A single aspartate, near the start of the target's first helix, gives this binding site its character: an acidic spot ringed by greasy side chains, so a binder must satisfy charge and hydrophobicity within a few ångströms. The target is UPF0122 protein H9684_11735, from Bacillota, and the binder is a small helical protein. Nobody has measured binding here; every structure and every outcome below is computed by a prediction model.

Target sequence: MEISLLFDFYGDMLTEKQRDVVELYYNDDLSLAEIAENAGITRQGVRDSIKRAEAQLLEMEDRLGLARRFRSVREGFEAIQAAAREIQELNARFGYSREIEQRVQTILDLSRQLSEE
Starting binder sequence: MSDDDDDDFDEFDEEENMTPAELRERIEELIEKLERLLAKSPSSFLVDFIRSRVDSVESSLSEDMDPSELLKALRSLKRALRLFKKFRPRR

Folding the sequences together gives this model.
């Protein structure tokens, strides 16, 4: 499970210090040493804060399952798009049908619209 | 020739230096953006989750003007926007 995604769902449930450390580590890709220097604490303190934050994020996900549902839905859209593109290729190779092409393009357009703005 | 060796701070962490009025304006802009995205989205668990977060921030803004609370609210809304962005499949 990707901690960055859990953080976007559950970050409000962390302490302010934990939020800062998680943001720097997972989203800004700073090393433990760089975070420690930035925060004016030891490397061990940073490591401990990250571990506590990770445990809390995982516990929330175990209880609420929001990131799991998010991933399942997004993967569903990706699978729909992949299947539609396969139908589009088959249609191009085997007795091309303009009506099949139009329906496939509609599926692709709708899937794209629903998964982005 | 002008010496501007220190120009690498564009668009960095301006939020820590914002006044309460500036933070409030940024929060309202982000709420408006999120509300537009929510209005275009079909009903779903993600939409419900993000709407709840937006409502919670709006409720907090009507009570107090603590700068640290404003910054927390702004960052909470930014995480909500990242969820919308992460929902899009890779191309």
């Amino acid at each position: 499970m990707e901690i960055s995604l859990l953080f976007d769902f559950y970050g409000d449930m962390l302490t302010e210090k934990q939020r800062d450390v998680v943001e720097l580590y997972y989203n800004d890709d700073l090393s433990l040493a760089e975070i420690a220097e930035n925060a004016g604490i030891t490397r061990q303190g940073v490591r401990d804060s990250i571990k506590r934050a990770e445990a809390q994020l995982l516990e929330m996900e175990d209880r609420l399952g929001l990131a799991r549902r998010f991933r399942s839905v997004r993967e569903g859209f990706e699978a729909i798009q992949a299947a539609a593109r396969e139908i589009q290729e088959l249609n191009a190779r085997f007795g091309y049908s303009r009506e099949i092409e139009q329906r496939v393009q509609t599926i692709l357009d709708l899937s794209r619209q629903l998964s982005e703005e | 020739m002008s010496d501007d060796d220190d120009d690498d701070f564009d668009e960095f962490d301006e939020e820590e230096n914002m006044t309460p009025a500036e933070l409030r304006e940024r929060i309202e802009e982000l709420i408006e953006k999120l509300e537009r995205l929510l209005a275009k989205s079909p009903s779903s668990f993600l939409v419900d989750f993000i709407r709840s977060r937006v409502d919670s921030v709006e409720s907090s803004l009507s009570e107090d003007m603590d700068p640290s609370e404003l910054l927390k609210a702004l960052r909470s809304l930014k995480r909500a926007l990242r969820l919308f962005k992460k929902f899009r499949p890779r191309r």

That aspartate is the target's Asp8. In the starting model, the binder's fourth helix surrounds it with Arg79, Arg82 and Lys86, while Leu83 packs beside them. Helix 3 brings Phe45, Leu46 and Phe49 onto the target's Phe9, Leu66 and Phe70, and Arg53 reaches Asp12. The binder's chain end lies along the target's tail, around Leu114 to Glu117. This design is the first baseline; each variant below is compared with the baseline of its moment.

The first variant joins two substitutions on helix 4, Ser76Arg + Lys86Arg. Ser76 hydrogen-bonds to the target's Asp12. Lys86 forms a salt bridge with Asp8, hydrogen-bonds to Ser4 and packs on Phe70. Scored against the baseline, the variant's predicted binding is judged far worse, so the baseline stays. Arg76 now forms a salt bridge with Asp12, but the binder's Arg53 loses its own; Arg86 keeps Asp8 and adds Glu2. Perhaps the two arginines compete for Asp12, though the pair cannot be separated.

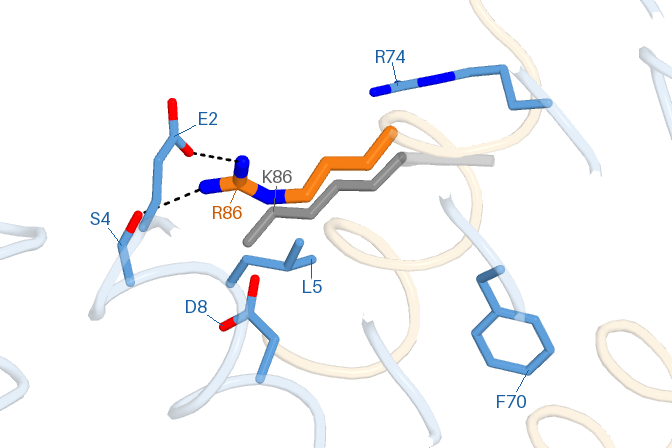
Lys86Arg beside the target's Glu2, Ser4, Leu5, Asp8, Phe70 and Arg74, with the old side chain gray, the new one orange and the target's residues blue. In every panel, a dashed line is a polar contact in that particular model; a bond that most other predictions lack is treated as absent in the text.

Next comes Lys86Ile alone, replacing the same lysine with its salt bridge to Asp8 and its hydrogen bonds to Ser4. Computed against the baseline, the outcome is strongly negative for predicted binding, and the substitution is dropped. Only the hydrogen bond from residue 86's own backbone to the target's Arg74 remains. Isoleucine has no charge to offer Asp8, which probably accounts for much of the loss.

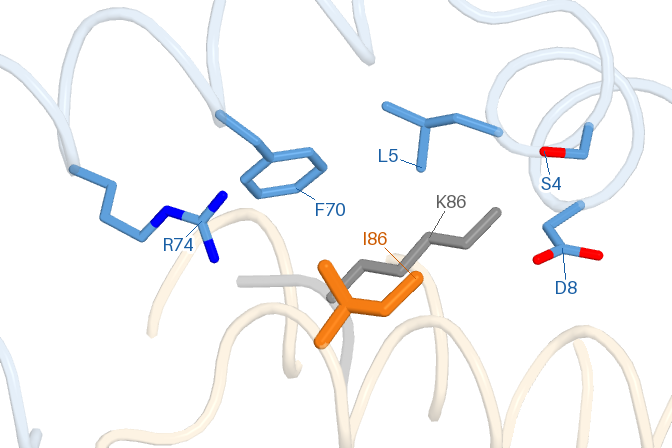
Lys86Ile near the target's Ser4, Leu5, Asp8, Phe70 and Arg74.

Phe49Trp + Phe87Met changes two aromatic residues. Phe49, on helix 3, packs on the target's Phe9 and Leu66; Phe87, at the end of helix 4, packs on Phe70, Val73, Arg74, Phe77 and Ser115. Honestly, this variant looks like a step backward in predicted binding, and the baseline holds. Trp49 gains contacts with Tyr10 and Met13, but Met87 touches only Glu116. Losing the aromatic packing at 87 may be costly, although Trp49 could also contribute.

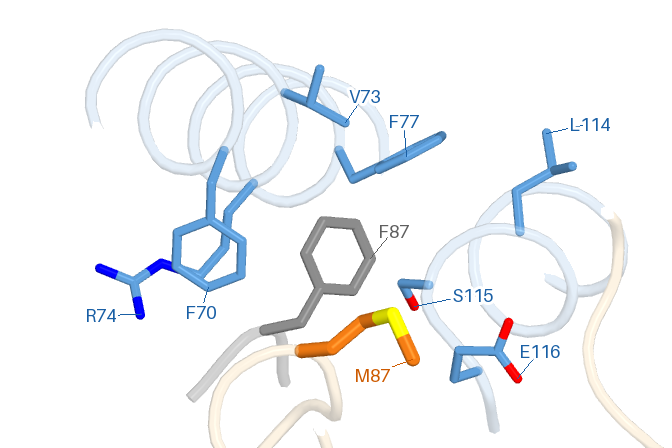
Phe87Met near the target's Phe70, Val73, Arg74, Phe77, Leu114, Ser115 and Glu116.

Lys40Phe + Arg82Asn pairs a helix 2 residue that just grazes the target's Glu117 with an arginine that forms salt bridges to Asp8 and Glu23. The binder with both should bind the target far less avidly than the baseline, according to the prediction, and neither is kept. Phe40 still only grazes Glu117. Asn82 hydrogen-bonds to Asp8 but no longer reaches Glu23; a short, neutral side chain is likely a poor stand-in for arginine between two acids.

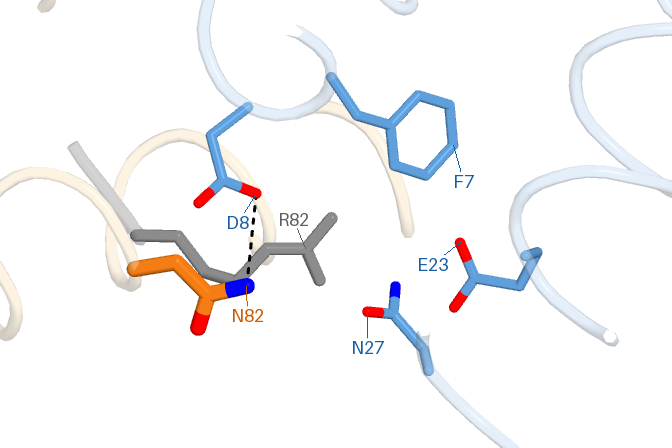
Arg82Asn near the target's Phe7, Asp8, Glu23 and Asn27.

Arg82Ser + Leu83Arg alters neighbors on helix 4: Arg82, with the same two salt bridges, and Leu83, which packs on the target's Asp8 and Phe9. If both are introduced into the binder, binding is predicted to weaken greatly, and the baseline is unchanged. The model no longer places either residue reliably, so there are no new contacts to interpret. One plausible factor is that the swap removes a charge facing acids and puts one where a greasy side chain had sat.

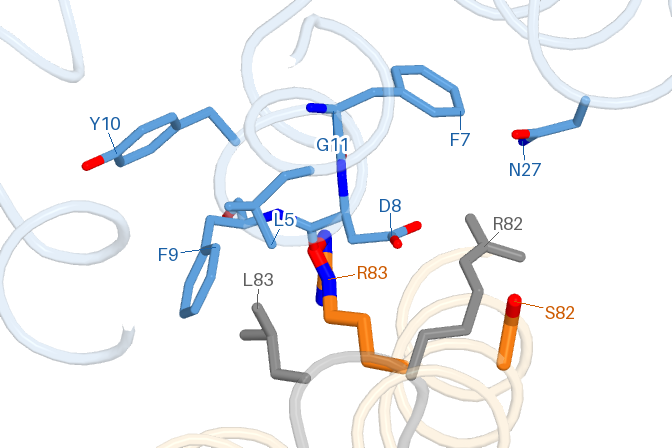
Arg82Ser and Leu83Arg near the target's Leu5, Phe7, Asp8, Phe9, Tyr10, Gly11 and Asn27.

Arg91Trp falls at the very end of the chain, where Arg91 has no lasting contact with the target. With this substitution, the binder is predicted to bind the target about as before, and the baseline is retained. Trp91 finds no steady contact either, which fits a position outside the interface.

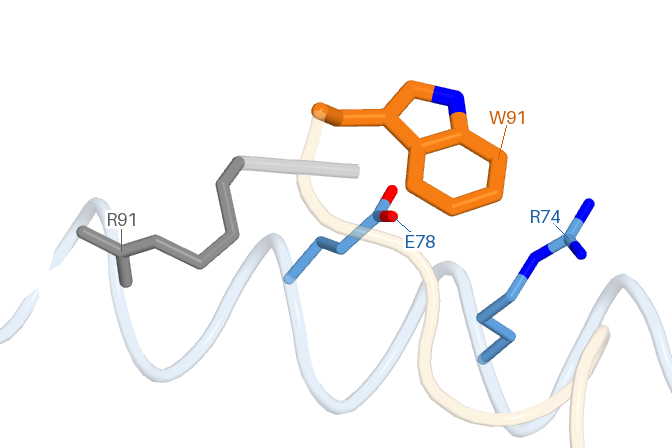
Arg91Trp near the target's Arg74 and Glu78, with the old binder laid onto the new pose.

Leu46Met is a small change on helix 3, where Leu46 packs on the target's Phe9 and Phe70. Scored against the baseline, the variant's predicted binding is judged far worse, and Leu46 stays. Met46 touches the same two phenylalanines, so its own contacts do not explain the result. Contacts do loosen elsewhere: the binder's Pro42 leaves Leu114, Phe45 leaves Phe70, and Lys86 loses its bond to the backbone of Ser4.

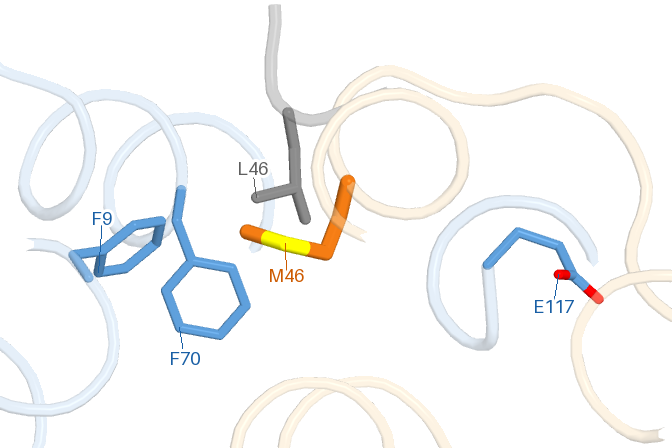
Leu46Met near the target's Phe9, Phe70 and Glu117.

Phe87Trp returns to the end of helix 4, where Phe87 packs against Phe70, Val73, Arg74, Phe77 and Ser115. Computed against the baseline, the outcome is positive for predicted binding, and the Trp87 binder becomes the new baseline. Trp87 still packs on Phe70, Val73 and Arg74, and its backbone now hydrogen-bonds to Arg74, though contacts with Phe77 and Ser115 disappear. A larger aromatic surface probably suits this greasy patch.

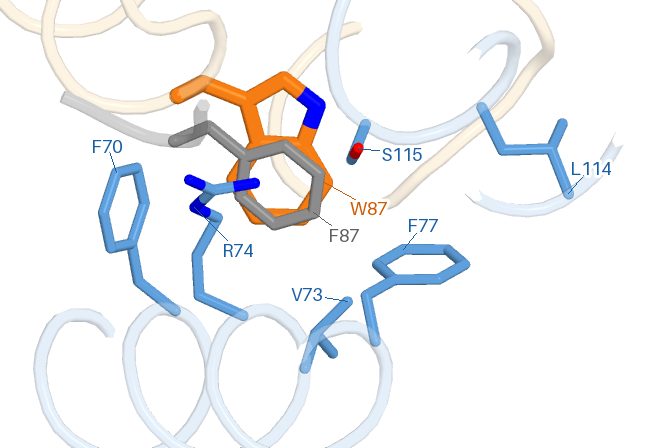
Phe87Trp near the target's Phe70, Val73, Arg74, Phe77, Leu114 and Ser115.

Lys72Gln + Leu83Met comes next. Lys72 packs on the target's Arg19 despite their like charges; Leu83 packs on Asp8 and Phe9. Honestly, this variant looks like a large step backward in predicted binding, and the Trp87 baseline stands. Gln72 hydrogen-bonds to Arg19 and packs on Glu16, while Met83 keeps both of leucine's partners. These contacts offer no clear reason, and the pair alone cannot say which substitution is responsible.

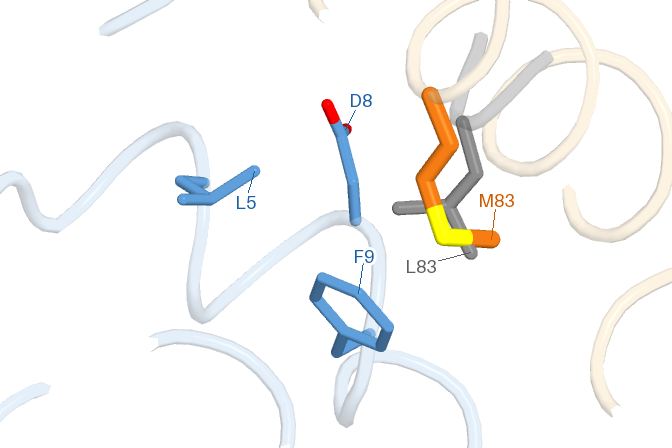
Leu83Met near the target's Leu5, Asp8 and Phe9.

Leu46Ile + Arg88Lys combines a helix 3 residue packed on Phe9 and Phe70 with a loop residue packed on the target's Glu116. The binder with both should bind the target about as avidly as the baseline, by prediction, so neither is adopted. Ile46 and Lys88 each keep their predecessor's contacts, while Lys86 stops packing on Phe70. Both swaps preserve the character of the side chain, consistent with little change.

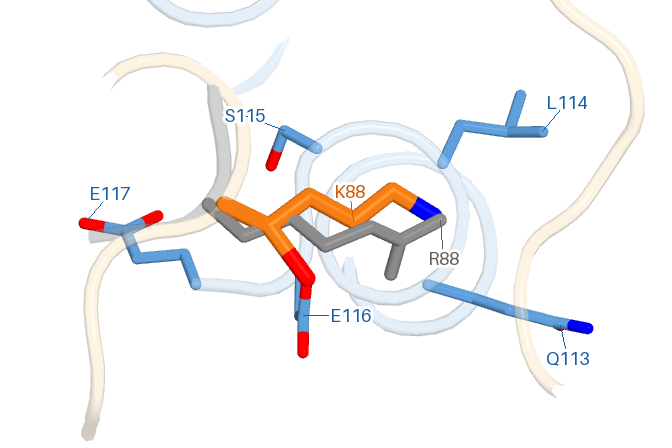
Arg88Lys near the target's Gln113, Leu114, Ser115, Glu116 and Glu117.

Asp13Gln + Arg88Lys pairs the same loop change with a helix 1 position. The binder's Asp13 makes no steady contact, and Arg88 packs on Glu116. If both are introduced into the binder, binding is predicted to improve, and the two join Trp87 in the new baseline. Gln13 just brushes the target's Asn38, Lys88 adds a hydrogen bond to the backbone of Glu116, and the binder's Phe9 now packs on Leu24. Removing a negative charge from helix 1, which lies near target acids, may help, but the pair leaves credit unassigned.

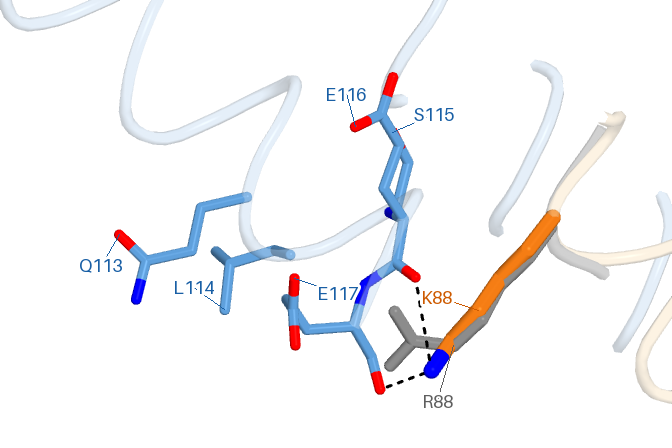
Arg88Lys, from the variant that also carries Asp13Gln, near the target's Gln113, Leu114, Ser115, Glu116 and Glu117.

Pro42Ala targets the loop before helix 3, where Pro42 packs on Leu114 and Glu117. With the substitution made, the binder is predicted to bind the target less readily, and proline stays. Ala42 has only a faint contact with Leu114, probably because its side chain is smaller.

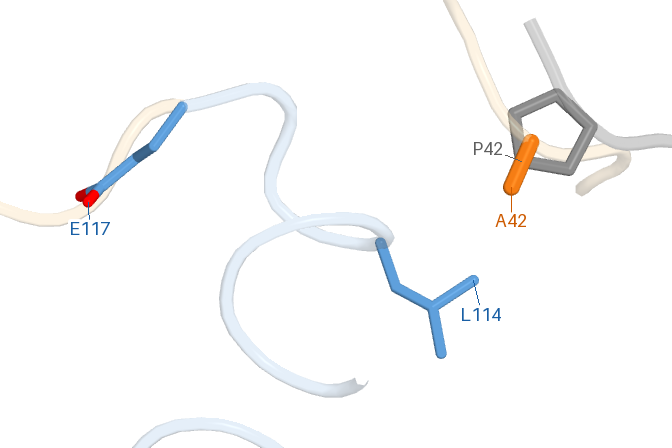
Pro42Ala near the target's Leu114 and Glu117.

Phe12Leu + Lys86Arg touches both sides of the site. The binder's Phe12, on helix 1, packs on Asp20, Glu23 and Leu24; Lys86 holds Asp8 and Ser4. Scored against the baseline, the variant's predicted binding is judged worse, and both original residues remain. Arg86 keeps Asp8 and gains Glu2, but Leu12 retains only Glu23. The smaller, non-aromatic leucine may cover less of the target, though arginine's share is unresolved.

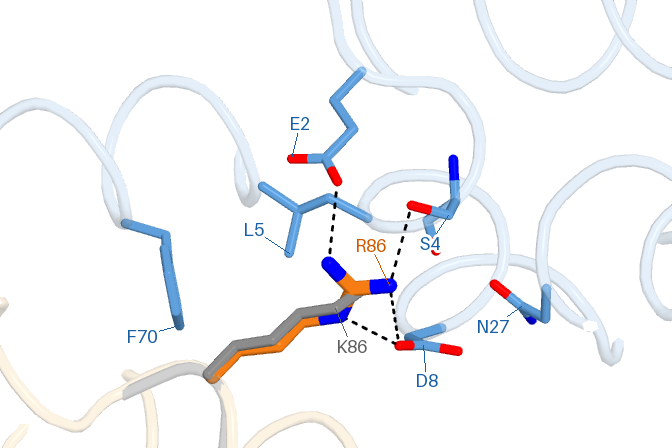
Lys86Arg near the target's Glu2, Ser4, Leu5, Asp8, Asn27 and Phe70.

Lys72Gln now appears alone, replacing the lysine that packs on Arg19. Computed against the baseline, the outcome is flat for predicted binding, so lysine stays. Gln72 hydrogen-bonds to Arg19 and packs on Glu16, but Lys88 stops packing on Glu116. Relief from like charges may be offset by that loss.

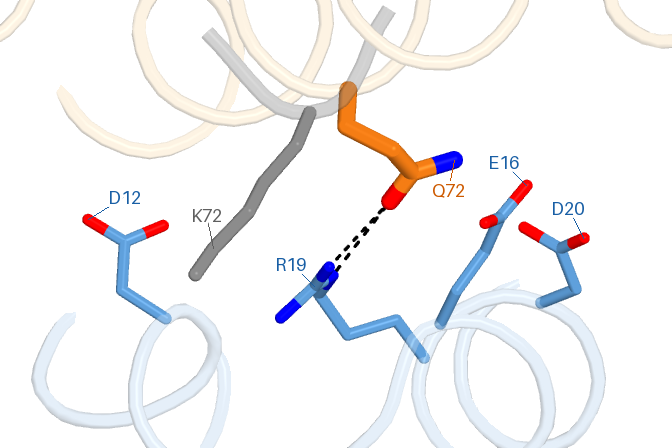
Lys72Gln near the target's Asp12, Glu16, Arg19 and Asp20.

Lys88Asp + Arg91Lys alters the chain end. Lys88 packs on Glu116 and hydrogen-bonds to its backbone; Arg91 touches nothing steadily. Honestly, this variant looks like a wash in predicted binding, and the baseline is kept. Asp88 only skims Ser115, Glu116 and Glu117, and Lys91 remains free. The contacts at this edge are perhaps too peripheral to matter much.

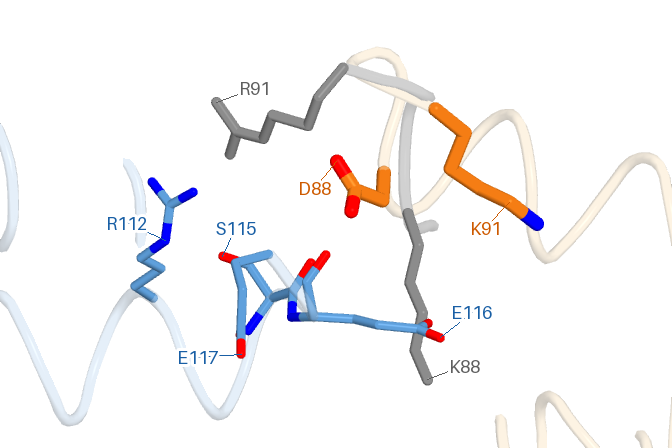
Lys88Asp and Arg91Lys near the target's Arg112, Ser115, Glu116 and Glu117.

Leu46Ile + Lys72Gln joins two positions already seen, one packed on Phe9 and Phe70, the other on Arg19. The binder with both should bind the target about as avidly as the baseline, by prediction, and neither is carried forward. Ile46 keeps both phenylalanines; Gln72 hydrogen-bonds to Glu16 and Arg19. Ile46 is still a compact, greasy side chain, which may be why little changes.

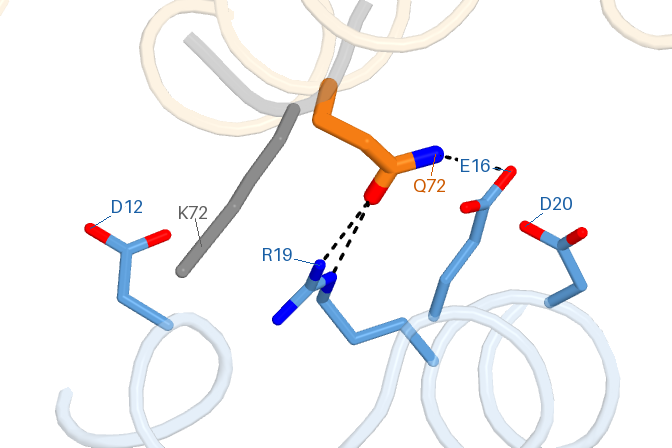
Lys72Gln, from the variant that also carries Leu46Ile, near the target's Asp12, Glu16, Arg19 and Asp20.

The overall best is therefore the binder carrying Phe87Trp, Asp13Gln and Arg88Lys, predicted to bind better than the starting design.

Final binder sequence: MSDDDDDDFDEFQEEENMTPAELRERIEELIEKLERLLAKSPSSFLVDFIRSRVDSVESSLSEDMDPSELLKALRSLKRALRLFKKWKPRR

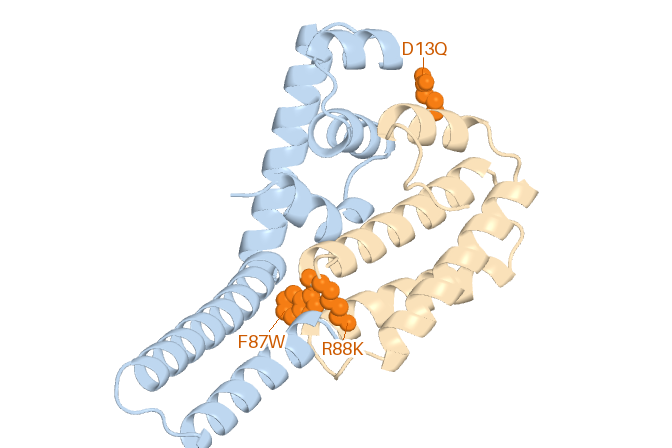
The whole final complex, with the target pale blue, the binder pale orange, and the side chains that differ from the start shown as orange spheres.

What the predictions favor is a positively charged, well-packed helix 4 set against Asp8. Position 86 wants lysine: isoleucine alone is predicted to be far worse, while arginine fares poorly only in combinations, so its own effect is uncertain. Position 82 appears to want arginine, between Asp8 and Glu23, though both replacements arrive with partners. Leucine is favored at 83; methionine is the likelier culprit in its pair, since Lys72Gln alone is neutral on a later baseline.

Around that charged center, the target wants greasy surface. Position 87 favors a large aromatic, with tryptophan ahead of phenylalanine. Position 46 favors leucine, seems to accept isoleucine, and disfavors methionine for reasons the contacts do not show. Proline suits 42 better than alanine does. Phenylalanine is the safer choice at 12 and 49, although each was changed only alongside another residue.

The edges are more forgiving. Position 72 accepts glutamine, 91 looks indifferent, and 88 tolerates even aspartate alongside a change at 91. Gln13 and Lys88 are favored together; Lys88 is neutral when paired with Ile46, which hints that Gln13 matters without proving it. The main things to avoid are losing positive charge near Asp8, putting charge in place of Leu83, and trimming the side chains that cover the greasy patches.